Reading a minibinder interface on a nuclear transport factor 2 family protein

The starting design is a 71-residue minibinder that lies against the edge of a β-sheet in its target, a nuclear transport factor 2 family protein from Pseudomonadota. Every structure and every effect on binding described here is a computational judgment drawn from a predicted complex, not a measurement.

Target sequence: MNTLNLPEPIAAYFAAEHDPEALAHCFAPQAVMKDDGHTHTGIDAIKAFMAEASAKYRATSVPFAIEREDSFQFVRANVTGNFPGSPVALAYRFRLERGLIASLEITA

Starting design: MLSKILVELERKNKKGKPATIEFEKEVDPDEEDDEVLSKKIRDFLRNVIVYSISDESLDELVEKVKKKIRQ

The binder's second strand pairs with the target's edge strand: Thr20, Glu22 and Glu24 make backbone hydrogen bonds with the target's Arg68, Ile66 and Phe64, respectively. The binder's first strand reaches the target's N-terminal tail at one end and its Glu67 and Glu69 at the other. The binder's first helix and the following loop cover the target's Phe64, Ala65, Phe74 and Arg76. Each trial makes replacements in the binder and is compared with the best design so far.

Problem 1. What happens with Glu22Arg and Glu24His, both in the binder's second strand?

Solution. Predicted binding is far weaker, and the variant has no reliable placement on the target. Glu22 originally hydrogen-bonds to the backbone of the target's Asn5 and forms a salt bridge with its Arg68, while Glu24 hydrogen-bonds to the backbone of its Leu4. Arginine at 22 would turn attraction to that Arg68 into repulsion, a plausible cause, though histidine may contribute.

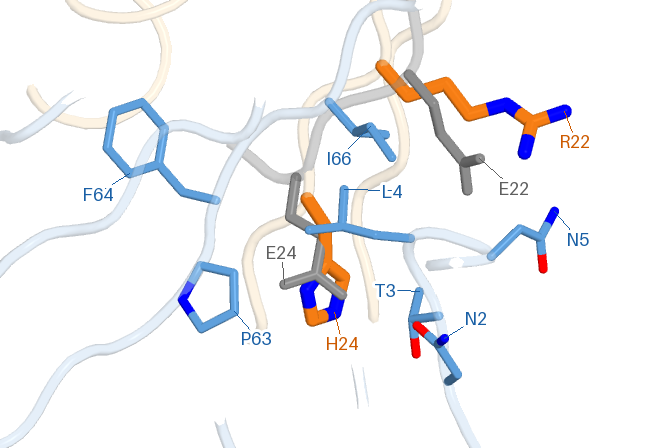
Glu22Arg and Glu24His near the target's Leu4, Asn5, Phe64 and Ile66, with old side chains gray, new ones orange and target residues blue. Each close-up shows one of several predicted models, with close polar atoms joined by dashes; only those that persist from model to model count as bonds in the text.

Problem 2. How does the starting design respond to Glu24Leu in the second strand and Asn47Gln in the first helix?

Solution. It scores far below its unedited form, with no dependable bound structure. Leucine cannot make Glu24's side-chain hydrogen bond to the target's Leu4. Asn47 hydrogen-bonds to the target's Arg76 through both backbone and side chain, and glutamine's extra carbon may misplace the amide. This pair alone cannot tell us which matters.

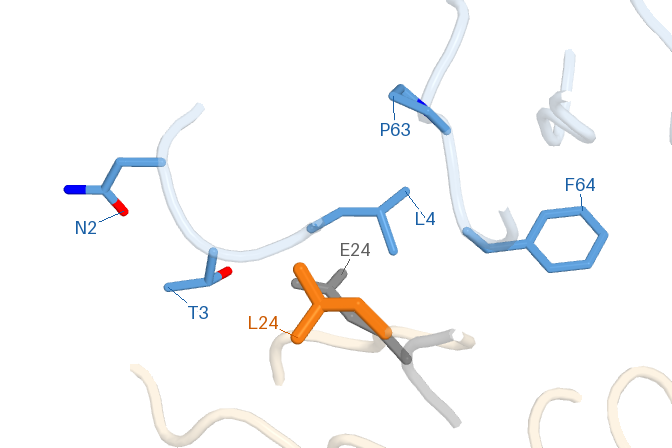
Glu24Leu beside the target's Asn2, Thr3, Leu4 and Phe64.

Problem 3. What follows from Asn47Glu in the helix and Tyr51His in the loop after it?

Solution. The variant is predicted to bind far worse, and its position is uncertain. Glutamate might seem a natural partner for the target's Arg76, but it is longer than the asparagine that fits there. Histidine shortens the reach of Tyr51, which hydrogen-bonds to the target's Glu69 and rests against its Glu67 and Phe74. Either could be responsible.

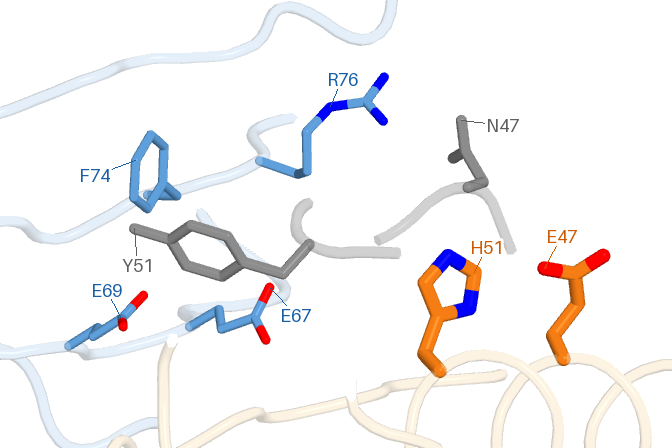
Tyr51His and Asn47Glu laid onto the earlier design's pose, with the target's Glu67, Glu69, Phe74 and Arg76.

Problem 4. What if Glu24Leu is paired with Val50Phe in the loop?

Solution. The pair scores above the starting design and becomes the best design so far. Leu24 keeps the backbone bond to the target's Phe64 and trades a hydrogen bond to its Leu4 for broader packing along Asn2, Thr3 and Leu4 of the tail. Phe50, like valine, bonds through its backbone to the target's Glu67 and touches its Phe74, now with an aromatic ring. Both plausibly add nonpolar contact. Since leucine is acceptable here, suspicion in trial 2 shifts toward Asn47Gln.

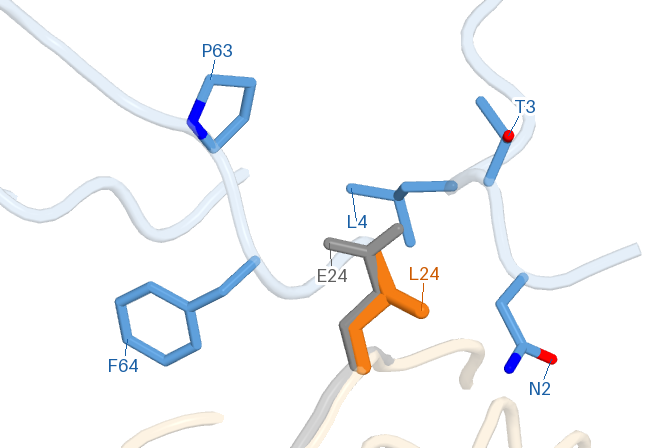
Glu24Leu with the target's Asn2, Thr3, Leu4, Pro63 and Phe64.

Problem 5. With Leu24 and Phe50 carried forward, what do Arg11Lys and Asn13His do in the first strand?

Solution. They leave predicted binding far weaker, with no convincing docked arrangement. Arg11 forms a salt bridge with the target's Glu67, and Asn13 hydrogen-bonds to and lies against its Glu69. Lysine keeps the charge but loses arginine's flat end, and histidine may fit less well than the small amide. Chemical resemblance is no guarantee.

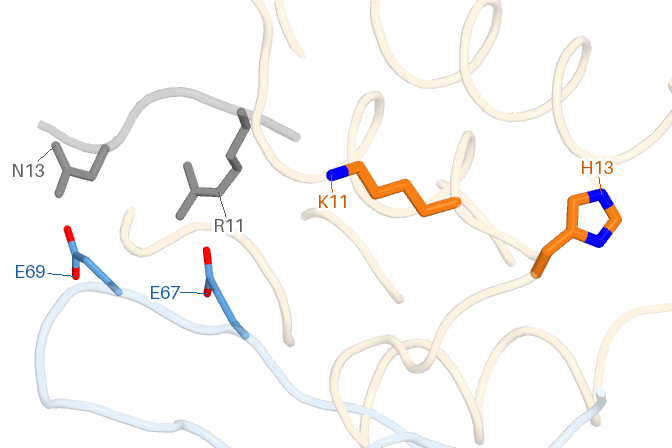
Asn13His and Arg11Lys overlaid on the earlier design's pose, near the target's Glu67 and Glu69.

Problem 6. How do Ile21Asp and Glu22Asp fare in the second strand?

Solution. This design scores far below the best so far and finds no trustworthy fit. Ile21 lies against the target's Glu67, so aspartate would put like charges together. Aspartate at 22 keeps its charge but may be too short for Glu22's hydrogen bonds to the target's Asn5. Aspartate also tends to favor strands poorly.

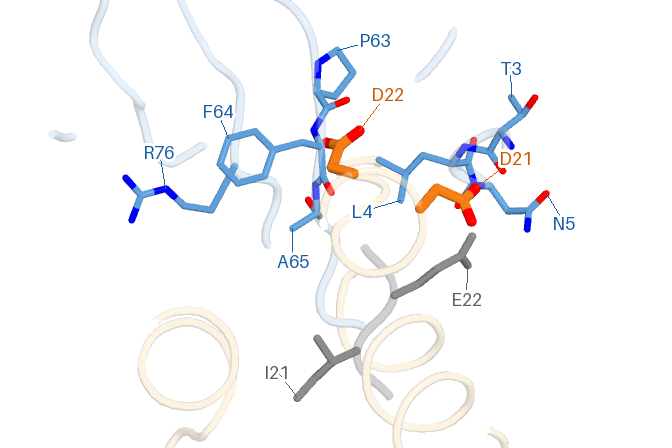
Glu22Asp and Ile21Asp placed on the earlier design's pose, with the target's Leu4, Asn5, Phe64 and Ala65.

Problem 7. What is the effect of Ile21Phe in the strand and Phe50Tyr in the loop?

Solution. The variant is predicted to bind worse. Phe21 retains contact with the target's Glu67 and adds its Ile66, while Tyr50 keeps phenylalanine's contacts with the target's Glu67 and Phe74. The contacts do not explain the decline.

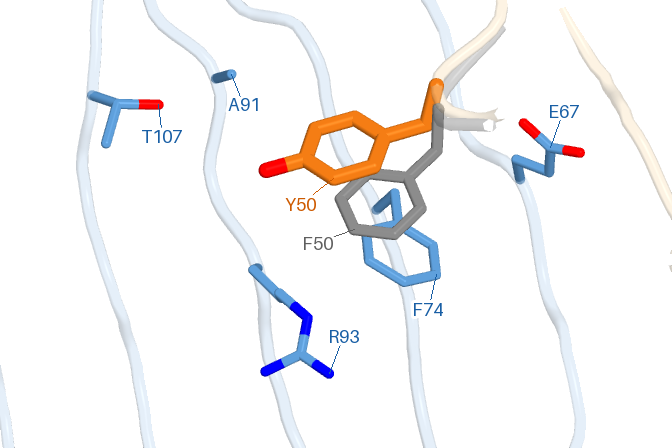
Phe50Tyr among the target's Glu67, Phe74, Ala91 and Arg93.

Problem 8. What comes of Asn13Arg in the first strand with Phe50Val, a return to the original loop residue?

Solution. Predicted binding is much weaker, and no bound position emerges with confidence. Arginine could in principle pair with the target's Glu69, but it is far longer than the asparagine bonded there. Valine offers the target's Phe74 less surface, yet it docks in the starting design, which casts tentative suspicion on Arg13.

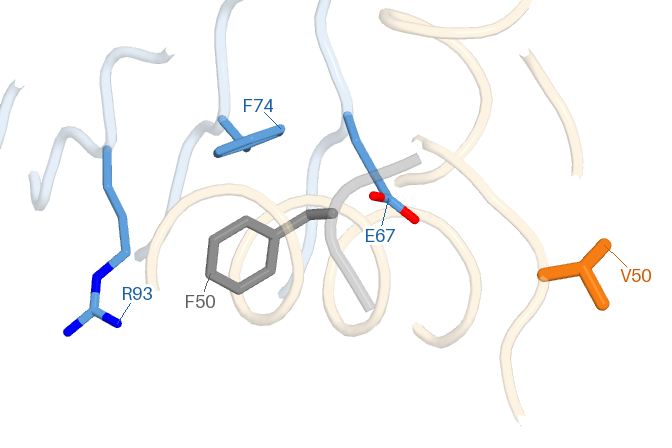
Phe50Val superimposed on the earlier design's pose, beside the target's Glu67, Phe74 and Arg93.

Problem 9. Where do Leu6His and Arg11Phe, both in the first strand, take the design?

Solution. It is predicted to bind better, and this becomes the best design so far. His6 only grazes the target's tail, where leucine packed against Asn2 and Leu4. Phe11 gives up the salt bridge and instead lies against the target's Glu67. Contact with the target's Glu69 shifts too, as the binder's Lys17 gains packing and Asn13 loses it. The salt bridge appears dispensable. Perhaps the ring covers glutamate's carbon chain well, but neither replacement is tested alone.

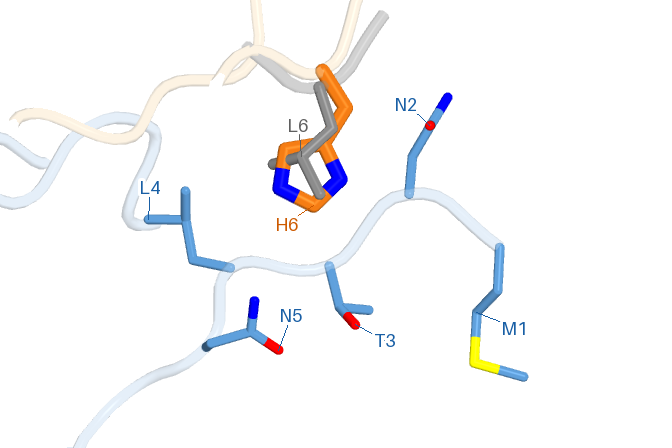
Leu6His beside the target's tail, Met1 through Asn5.

Problem 10. With His6 and Phe11 also retained, what do Asn47Glu in the helix and Phe50Lys in the loop bring?

Solution. The result scores far below the best design so far, without a credible docked structure. Phe50 now rests on the target's Phe74 and Arg93, so lysine would remove a ring and bring positive charge near an arginine. Asn47's side-chain bond to the target's Arg76 is also at stake. Every lengthening of position 47 has accompanied a large drop, though always with a second replacement.

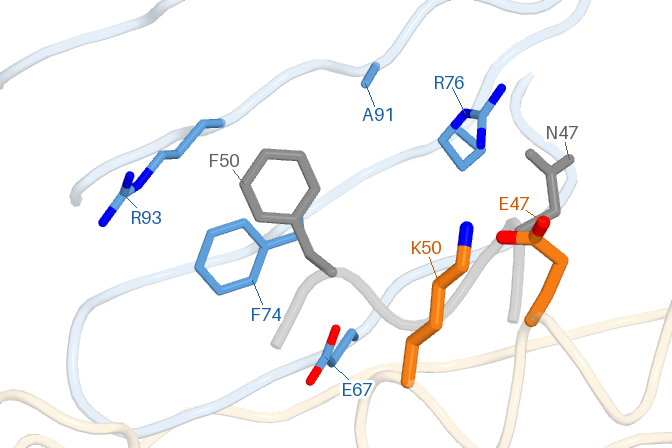
Phe50Lys and Asn47Glu laid over the earlier design's pose, with the target's Phe74, Arg76 and Arg93.

Problem 11. How does the binder take Asn13Glu in the first strand and Val48Tyr in the helix?

Solution. Its predicted binding is far weaker. Asn13 only brushes the target's Glu69 by now, and Glu13 has no lasting contact, possibly through repulsion. The binder's Lys17 also leaves that glutamate. Val48 sits on the target's Ala65 and Arg76, whereas Tyr48 touches its Phe64 and Arg76, suggesting that the ring cannot fit over the alanine. New contacts from the binder's Lys4 and Tyr51 do not compensate.

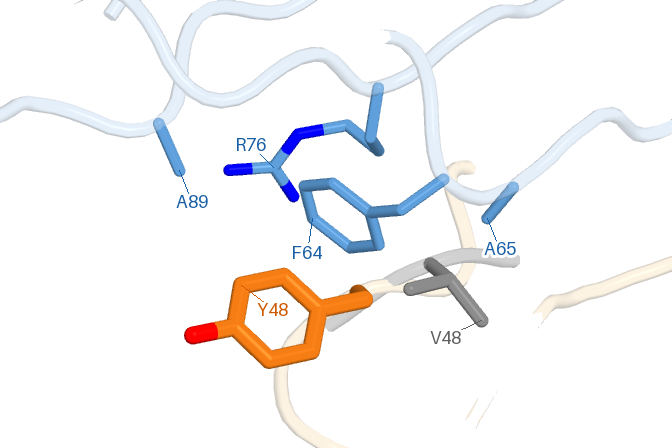
Val48Tyr near the target's Phe64, Ala65, Arg76 and Ala89.

Problem 12. What changes with Pro18Asn and Leu24Trp in the second strand?

Solution. Predicted binding is about the same, and neither replacement is kept. Asn18, like proline, only skims the target's Arg68 and Glu69. Trp24 preserves leucine's tail packing and backbone pairing and adds a hydrogen bond to the backbone of the target's Thr3. There seems to be room here, but no evident reward for filling it.

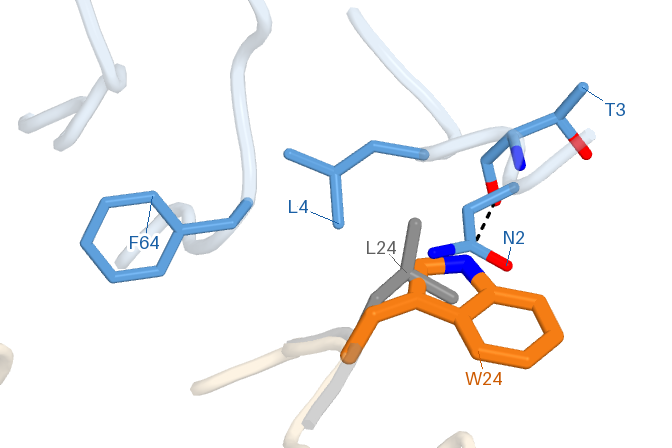
Leu24Trp with the target's Asn2, Thr3, Leu4 and Phe64.

Problem 13. What results from Val48Pro in the helix and Phe50Tyr in the loop?

Solution. The design is predicted to bind much worse. Pro48 loses valine's hold on the target's Ala65 and Arg76. Tyr50 loses the backbone bond to the target's Glu67 and the packing on its Phe74, where the binder's Ile49 moves in. The binder's Lys17, Ile21 and Tyr51 lose contacts as well. Tyr50 holds its place in trial 7, so proline, which lacks a backbone NH, probably distorts the helix end.

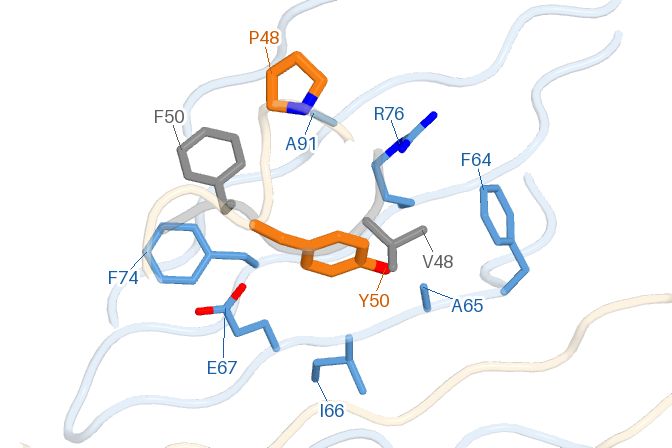
Phe50Tyr and Val48Pro with the target's Ala65, Glu67, Phe74 and Arg76.

Problem 14. How do Lys4Gln in the first strand and Phe44Leu in the helix compare with the best design so far?

Solution. They score below it. Lys4 has no consistent target contact, and glutamine only just reaches the target's Asn2. Phe44 packs against the target's Phe64, and leucine loses that contact. The missing aromatic pairing is the likelier cause.

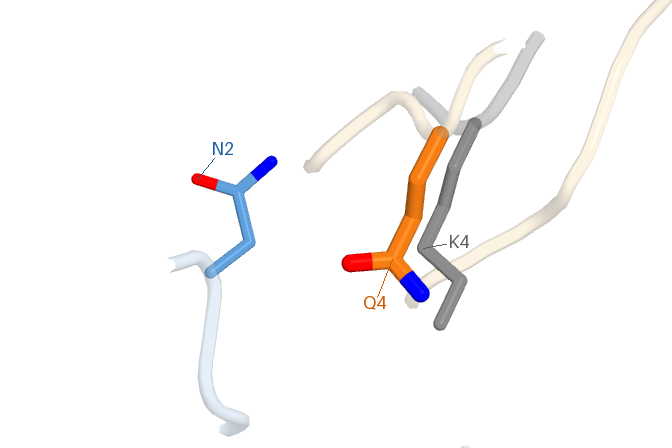
Lys4Gln near the target's Asn2.

Problem 15. What happens with Ala19Val and Glu22Ser in the second strand?

Solution. Predicted binding is far weaker. Val19 keeps alanine's contact with the target's Glu69 and adds its Glu67. Ser22 keeps only the backbone pairing with the target's Ile66, losing glutamate's packing on the target's Leu4, Asn5 and Ile66 and its hydrogen bonds to Asn5. With trials 1 and 6, this suggests that position 22 needs both glutamate's reach and its carboxylate.

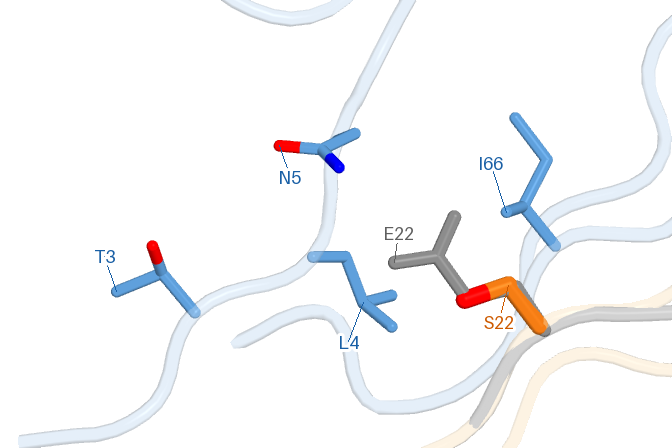
Glu22Ser with the target's Thr3, Leu4, Asn5 and Ile66.

Problem 16. What do Asn47Ser in the helix and Tyr51Ser in the loop do?

Solution. The variant scores above the best design so far and takes its place. Ser47 keeps the backbone bond to the target's Arg76 and drops the side-chain one. Ser51 gives up tyrosine's contacts with the target's Glu69 and Phe74, but adds a side-chain hydrogen bond to its Glu67 alongside the existing backbone bond. The binder's Phe50 gains the target's Arg76 and Ala91 while leaving its Arg93. Smaller neighbors may let that ring settle better, though the serines cannot be credited separately.

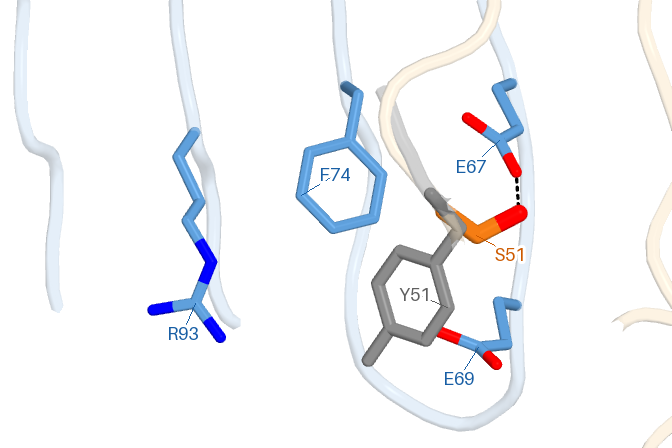
Tyr51Ser near the target's Glu67, Glu69, Phe74 and Arg93.

This design is the best overall. It carries Leu6His, Arg11Phe, Glu24Leu, Asn47Ser, Val50Phe and Tyr51Ser, and it is predicted to bind far better than the start, with a confidently modelled interface.

Final design: MLSKIHVELEFKNKKGKPATIEFLKEVDPDEEDDEVLSKKIRDFLRSVIFSSISDESLDELVEKVKKKIRQ

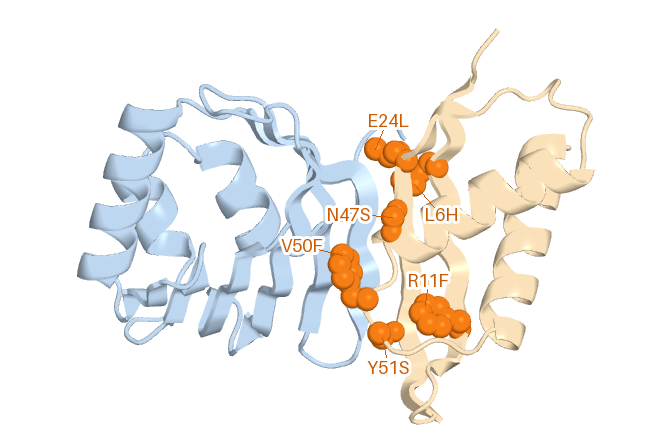
The whole final complex, with the target pale blue, the binder pale orange and side chains that differ from the start as orange spheres.

For this target, the predictions favor a binder strand paired through positions 20, 22 and 24 with the target's Arg68, Ile66 and Phe64. They favor glutamate at 22, which in the final model bonds to the target's Asn5 and Arg68, and a nonpolar side chain at 24 against the tail, where His6 also bonds to the backbone of the target's Met1. Over the sheet, they favor the binder's Phe44 on the target's Phe64, compact Val48 on its Ala65, and Phe50 on its Phe74, Arg76 and Ala91, with small polar residues at 47 and 51. The target's Glu67 is covered by the binder's Phe11 and Ile21 and hydrogen-bonded by Ser51, while the binder's Asn13 and Lys17 meet the target's Glu69 and Asp70.

Since all replacements come in pairs, the cautions are inferences. The predictions argue against shortening the side chain or reversing the charge at 22, enlarging 13 or 47, placing acids at 13 or 21, removing the ring at 44, putting a bulky ring or proline at 48, and using lysine or tyrosine at 50.